User: The target is a PepSY domain-containing protein from Paenibacillus.

Target sequence: MNHNQNEATANGSSDEVITKAKTTAVQYFKEKYNLDVEITKEEMMPSIVADKVNLEGYVVDHPEQTFKISVDFNTGETSNFVMNPELRKAIKGE

Starting nanobody, numbered sequentially along its chain: QVQLVETGGGLVQPGGSLRLSCTASGFTLSSYDVTWYRQAPGKQRELVAVIFSEKNKPNYTDSVRGRFTISRDNTKNMVYLQMNSLKPEDTAVYYCNVLSLDSWGQGTQVTVSS

A model of the two together, with the target as the first chain:
Amino acid sequence: MNHNQNEATANGSSDEVITKAKTTAVQYFKEKYNLDVEITKEEMMPSIVADKVNLEGYVVDHPEQTFKISVDFNTGETSNFVMNPELRKAIKGE
Amino acid sequence: QVQLVETGGGLVQPGGSLRLSCTASGFTLSSYDVTWYRQAPGKQRELVAVIFSEKNKPNYTDSVRGRFTISRDNTKNMVYLQMNSLKPEDTAVYYCNVLSLDSWGQGTQVTVSS
Repeated sequence: MNHNQNEATANGSSDEVITKAKTTAVQYFKEKYNLDVEITKEEMMPSIVADKVNLEGYVVDHPEQTFKISVDFNTGETSNFVMNPELRKAIKGE
Repeated sequence: QVQLVETGGGLVQPGGSLRLSCTASGFTLSSYDVTWYRQAPGKQRELVAVIFSEKNKPNYTDSVRGRFTISRDNTKNMVYLQMNSLKPEDTAVYYCNVLSLDSWGQGTQVTVSS
């Protein structure tokens, strides 16, 4: 049975914002830390409170090195960067 | 260890005021967006207010706009929620949170009752 689930992902404004936020975060990690990352969770905050997407992910080939980060989808600014102990140790020791 | 602590709750009459405080150990609050959430018995936790780190800009849900003020004191590593014109429907446990953290503190109880 072919469920047309792709129409939910084709919501242009919401999906577009999330995709841009993911790209911004991936670029941030590459530029700042020379790390390749994978985003595993995305959550848009209610627009009444904030214009940000919350992202979670890990470093490619090092899934124990995890992070959380927010991207403001109007400005592209990153904020609220949290690293788990494994990632923090890897960055500090390099 | 990162920990957030909420204080300043209490029992007040309708129309009264309270100031809640959020303090942190293990990190500097000024580097993060800080939110206040509240949860009434039997209800889902809801966002109340946020103060953004990069712009130090507040925002609020409609139910509290004009009555509550979120602010930051970097010299004390604290974020505050000034609650004025309190109503019975503001009764809840209030939590502060940094948007990317996985853990929650115990919160502080606010009860608005005659």

Every structure and binding outcome here is a computational prediction, and none comes from an assay.

Does S100D, in the binder's CDR3, sacrifice binding strength?

Reply: Yes, predicted strength drops, so the starting design remains the template. The mutation swaps a small hydroxyl side chain for a negative charge, but neither version has a reliable pose, so contacts cannot explain the loss.

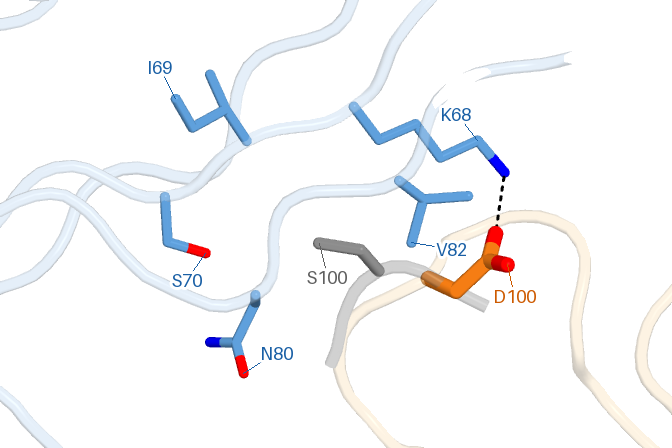
S100D is shown near target K68, N80 and V82, with the old side chain gray, the new one orange and target residues blue. Throughout, dashed lines are the polar contacts of just the one model drawn; the text follows the consensus of the predictions, so the two can differ.

User: Which direction does affinity move with Y32K in CDR1 and E54M in CDR2?

Reply: Downward, in the prediction. An aromatic ring becomes a flexible cation and an acid becomes hydrophobic. With no trustworthy placement before or after, neither mutation can be singled out.

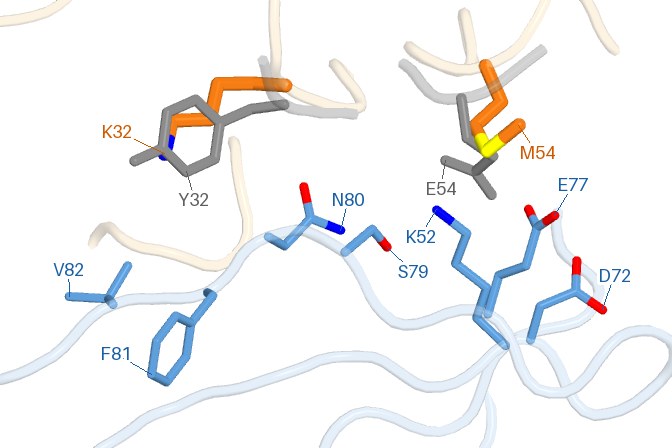
Y32K and E54M appear with target K52, D72, E77, N80 and F81.

User: Rate D33T in CDR1: helps, hurts, or neutral?

Reply: It hurts predicted binding. Threonine removes a negative charge and adds a branched side chain, but how either version meets the target is uncertain.

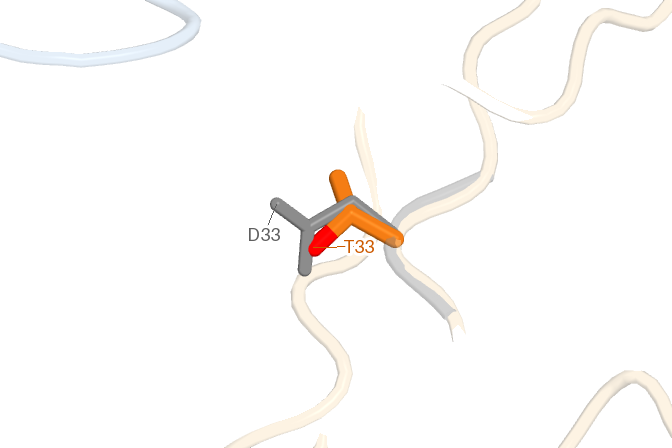
D33T is shown with the old binder laid onto the new pose and no target residue near enough to draw.

User: Should I prioritize Y32T with D33N when choosing which binders to make?

Reply: No, expected binding falls. This mutant strips a ring and a charge from neighboring CDR1 positions, and it still has no dependable pose from which to read a cause.

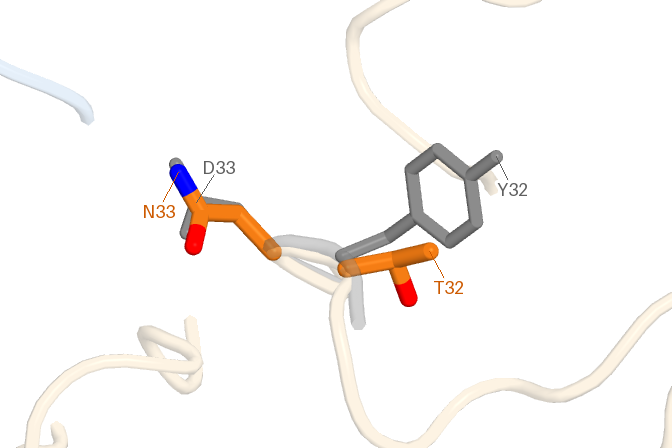
Y32T and D33N are shown with the old binder overlaid on the new pose and no target residue within drawing range.

User: Does D33Q, together with N59I in CDR2, cost binding strength?

Reply: Yes, computed binding weakens. The CDR1 acid becomes a longer, neutral amide, while the CDR2 amide becomes a hydrocarbon. The placement stays unresolved, and so does the reason.

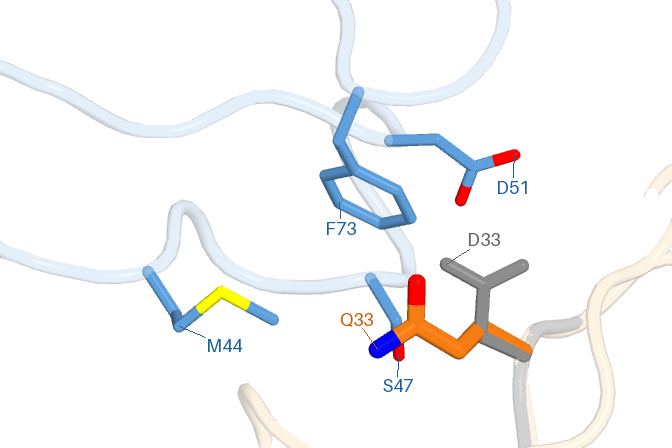
D33Q appears near target M44, S47, D51 and F73, with the old binder laid onto the new pose.

User: Which way does affinity go with D33L and S100Q?

Reply: Predicted affinity goes down, and the starting design is still the template. Leucine makes position 33 hydrophobic and glutamine lengthens position 100, but there are no credible contacts to interpret.

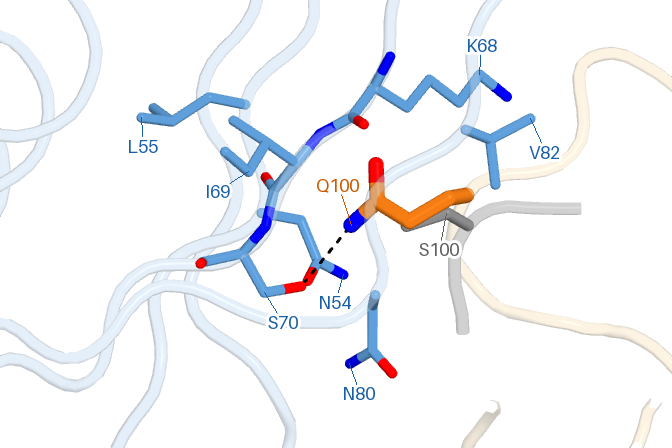
S100Q is drawn with target N54, K68, S70, N80 and V82.

User: How do P58T in CDR2 and L99K in CDR3 rate: helpful, harmful, or neutral?

Reply: They help predicted binding greatly, and this mutant becomes the template. The binder now takes a defined pose, in which its K99 forms a salt bridge with E43 on a target strand and rests against M45 in a target loop. Lysine suits such a spot, with a charged tip for the acid and a hydrocarbon stem for the methionine.

Binder T58 makes no consistent contact. That suggests K99 drives the gain, but the mutations arrive together, and removing proline could also alter the CDR2 backbone.

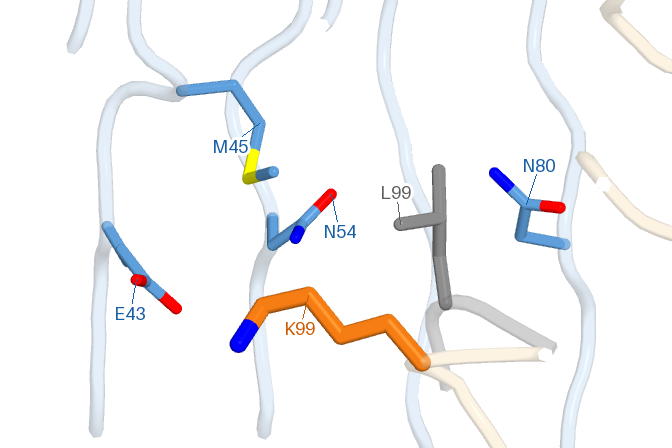
L99K is shown among target E43, M45, N54 and N80.

User: Is Y32M, with V50L in CDR2, worth prioritizing?

Reply: No, modelled binding falls sharply. In the template, binder Y32 lies against target N80 and hydrogen-bonds to the backbone of target F81, while binder V50 only grazes target I48 and V49. The mutant loses its defined pose. Methionine lacks tyrosine's ring and hydroxyl, a plausible cause, though the larger leucine may contribute.

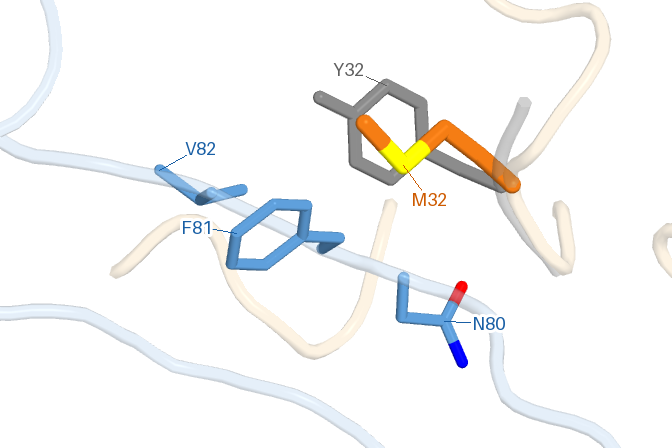
Y32M appears beside target N80, F81 and V82.

User: Does S100T sacrifice binding strength?

Reply: Yes, it is predicted to weaken binding. Both residues hydrogen-bond through their backbone to target K68, and threonine adds contact with target N80. The extra contact brings no benefit, and the contacts alone do not explain the loss.

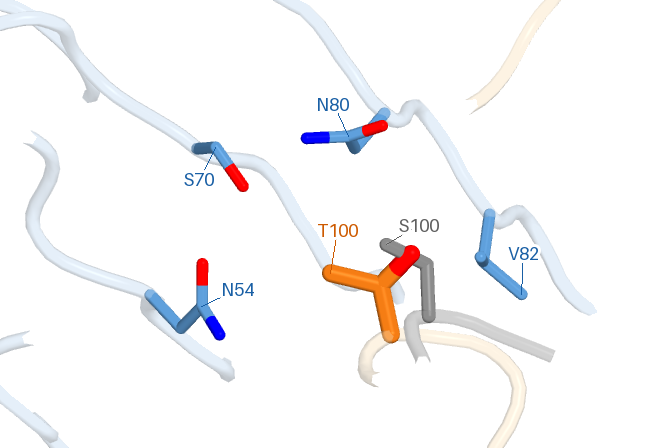
S100T is drawn with target N54, S70, N80 and V82.

User: Where does affinity move with S100A?

Reply: Upward, by prediction, so A100 joins the template. The backbone hydrogen bond to target K68 persists, and nothing new forms. One possible reason is that the hydroxyl of serine or threonine gives up water here without finding a partner, a cost alanine avoids.

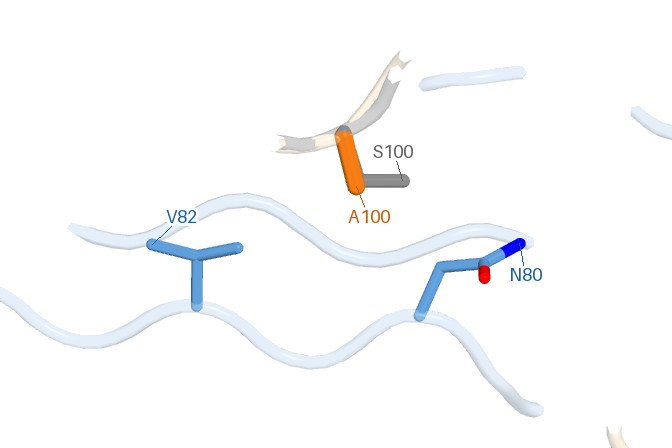
S100A is shown next to target N80 and V82.

User: Rate S31D in CDR1 with K99D: helps, hurts, or neutral?

Reply: The pair badly hurts computed binding. Binder S31 only brushes target N80, whereas K99 pairs with target E43 and touches M45. The mutant has no settled pose. Putting an acid opposite E43 probably turns attraction into repulsion, although S31D cannot be cleared of blame.

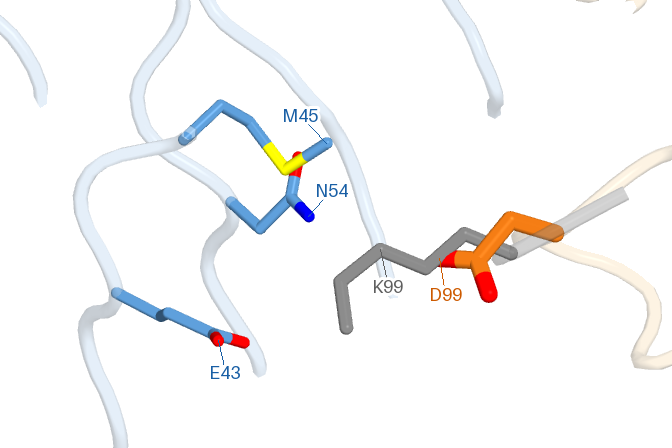
K99D appears with target E43, M45 and N54.

User: Should V50M be a priority?

Reply: No, predicted binding declines. Methionine sits against target V49, which valine only skims, and binder K57 gains a salt bridge with target D72. Both changes look favorable, so the contacts leave this outcome unexplained. The template keeps V50.

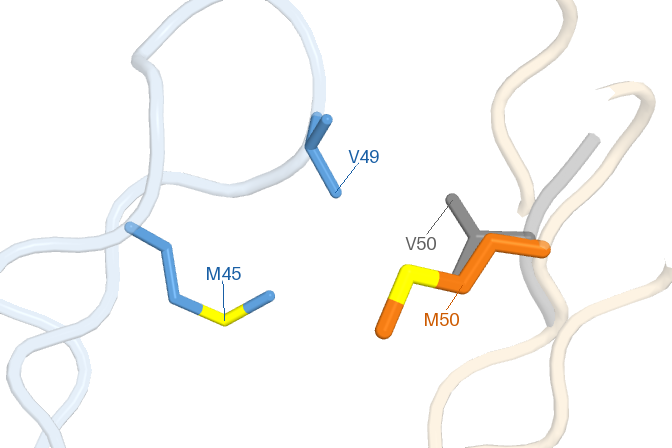
V50M is drawn near target M45 and V49.

User: Does Y32Q give up binding strength?

Reply: Yes, a great deal of predicted strength. Glutamine still touches target N80 but loses tyrosine's hydrogen bond to the target F81 backbone. Binder A100 also loses its bond to target K68, while binder N59 gains contact with target I48. The rigid ring may hold its hydroxyl in place and help seat CDR3 as well, which a flexible side chain would do poorly.

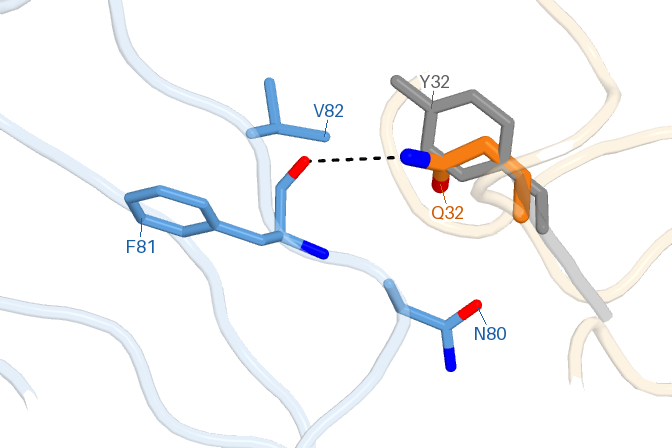
Y32Q is shown alongside target N80, F81 and V82.

User: Which direction does affinity take with E54D in CDR2 and D102R in CDR3?

Reply: Steeply downward, as modelled. Binder E54 forms a salt bridge with target K52, despite lying near the target acids D72 and E77, and binder D102 pairs with target K68. The mutant cannot be placed reliably. A shorter acid may struggle to reach K52, and arginine would be expected to repel K68, but their effects are not separated.

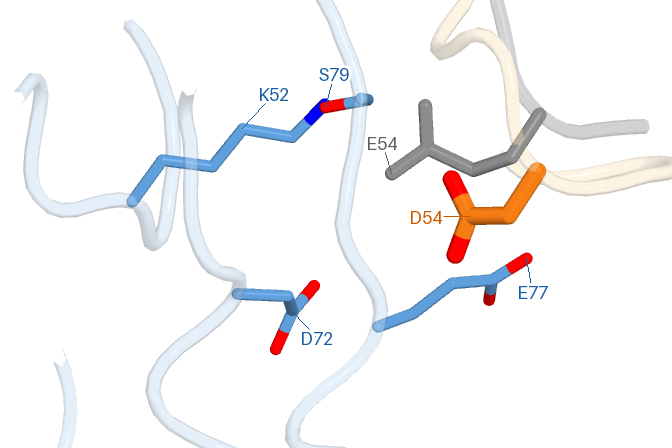
E54D appears among target K52, D72, E77 and S79.

User: Is D33Y helpful, harmful, or neutral?

Reply: Very harmful to predicted binding. Binder D33 forms a salt bridge with target K52 and nestles against target N80, hydrogen-bonding to it through both backbone and side chain. With tyrosine, the pose becomes uncertain. This lone mutation suggests that the site needs a compact acid, though lost charge and added bulk could both matter.

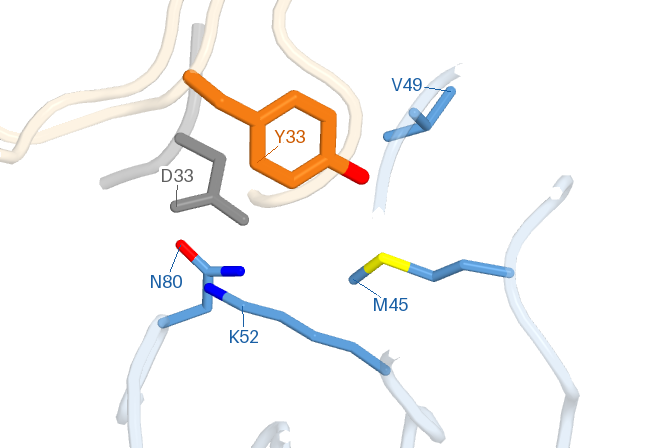
D33Y is drawn with target M45, V49, K52 and N80.

User: Should I prioritize A100I?

Reply: There is no particular reason to, since expected binding is about unchanged, and the template keeps alanine. Isoleucine retains the backbone bond to target K68 and adds contact with target N54, K68, N80 and V82. There seems to be room for a branched side chain, which points to polarity more than size as threonine's problem, but filling that room earns nothing.

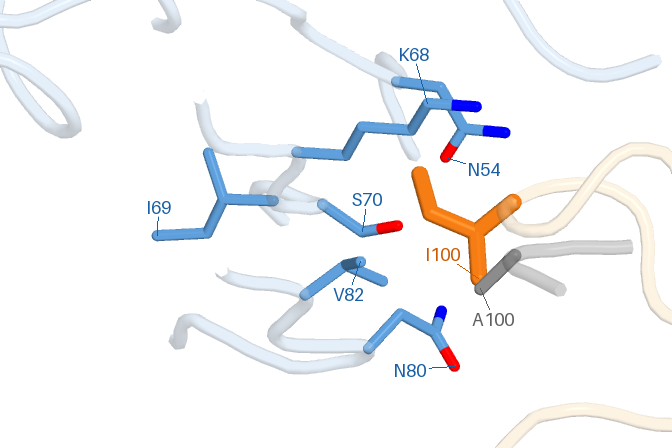
A100I is shown amid target N54, K68, S70, N80 and V82.

User: Does F52L in CDR2 sacrifice binding strength?

Reply: No, predicted strength improves, and L52 enters the template. Phenylalanine leans on target A50 and K52, whereas leucine touches only A50. Binder L47 also loses contact with target V49, and binder K99 with target M45. Those losses do not explain a gain. Perhaps the smaller side chain leaves target K52 better placed for the binder's D33 and E54.

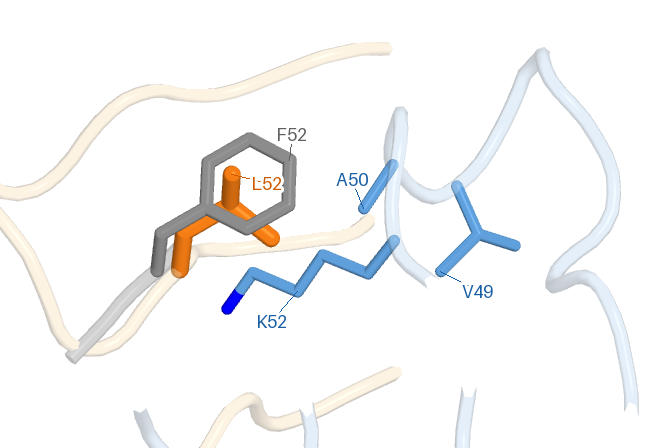
F52L appears beside target V49, A50 and K52.

User: Which way does affinity move with D33R and L52M?

Reply: Far downward, in the prediction. The template's D33 pairs with target K52 and hydrogen-bonds to target N80, and its L52 rests on target A50. The mutant has no convincing pose. Arginine probably repels K52 or crowds the site, consistent with D33Y, but methionine's share is unknown.

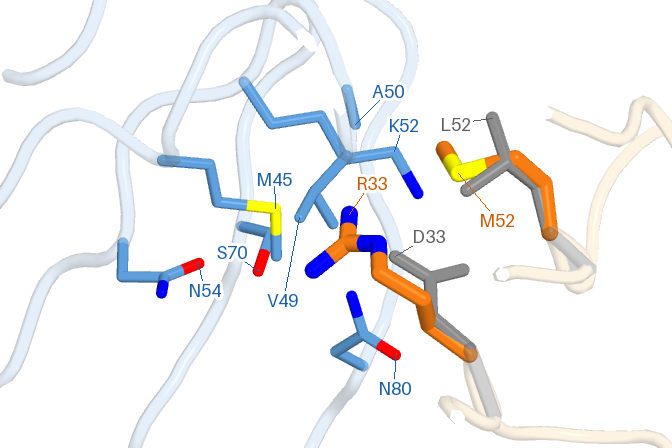
D33R and L52M are shown near target A50, K52 and N80, with the mutant laid onto the template's pose.

User: Which design comes out best overall?

Reply: The one carrying F52L, P58T, L99K and S100A. Its predicted binding is far better than that of the starting design, with moderate confidence in the modelled interface.

Final sequence: QVQLVETGGGLVQPGGSLRLSCTASGFTLSSYDVTWYRQAPGKQRELVAVILSEKNKTNYTDSVRGRFTISRDNTKNMVYLQMNSLKPEDTAVYYCNVKALDSWGQGTQVTVSS

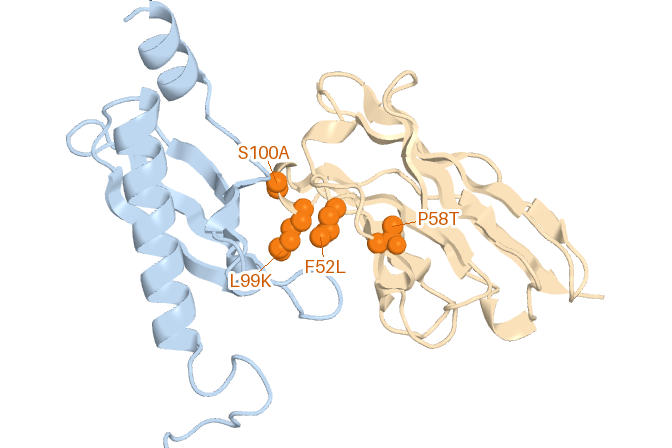
The whole final complex is shown with the target pale blue, the binder pale orange and side chains that differ from the start as orange spheres.

User: What does this target want from a binder?

Reply: The predictions favor charges that complement the target's strands: lysine at binder position 99 for target E43, aspartate at 33 for target K52 and N80, and glutamate at 54, also for K52. They favor tyrosine at binder position 32, reaching target N80 and the F81 backbone. Single mutations support Y32 and D33, while the case for K99, E54 and keeping D102 rests on paired mutations and contacts.

Around these, modest nonpolar side chains suit the target's loops. Binder L47, V50, L52 and L101 meet target I48, V49, A50 and V82, respectively, and binder N59 adds a hydrogen bond to the I48 backbone. Binder position 100 bonds to target K68 through its backbone, so alanine suffices and isoleucine is tolerated.

The predictions argue against reversing the interface charges, replacing binder Y32 or D33, putting a polar side chain at 100, or using larger residues at 50 and 52. Added contact alone is no sign of better predicted binding.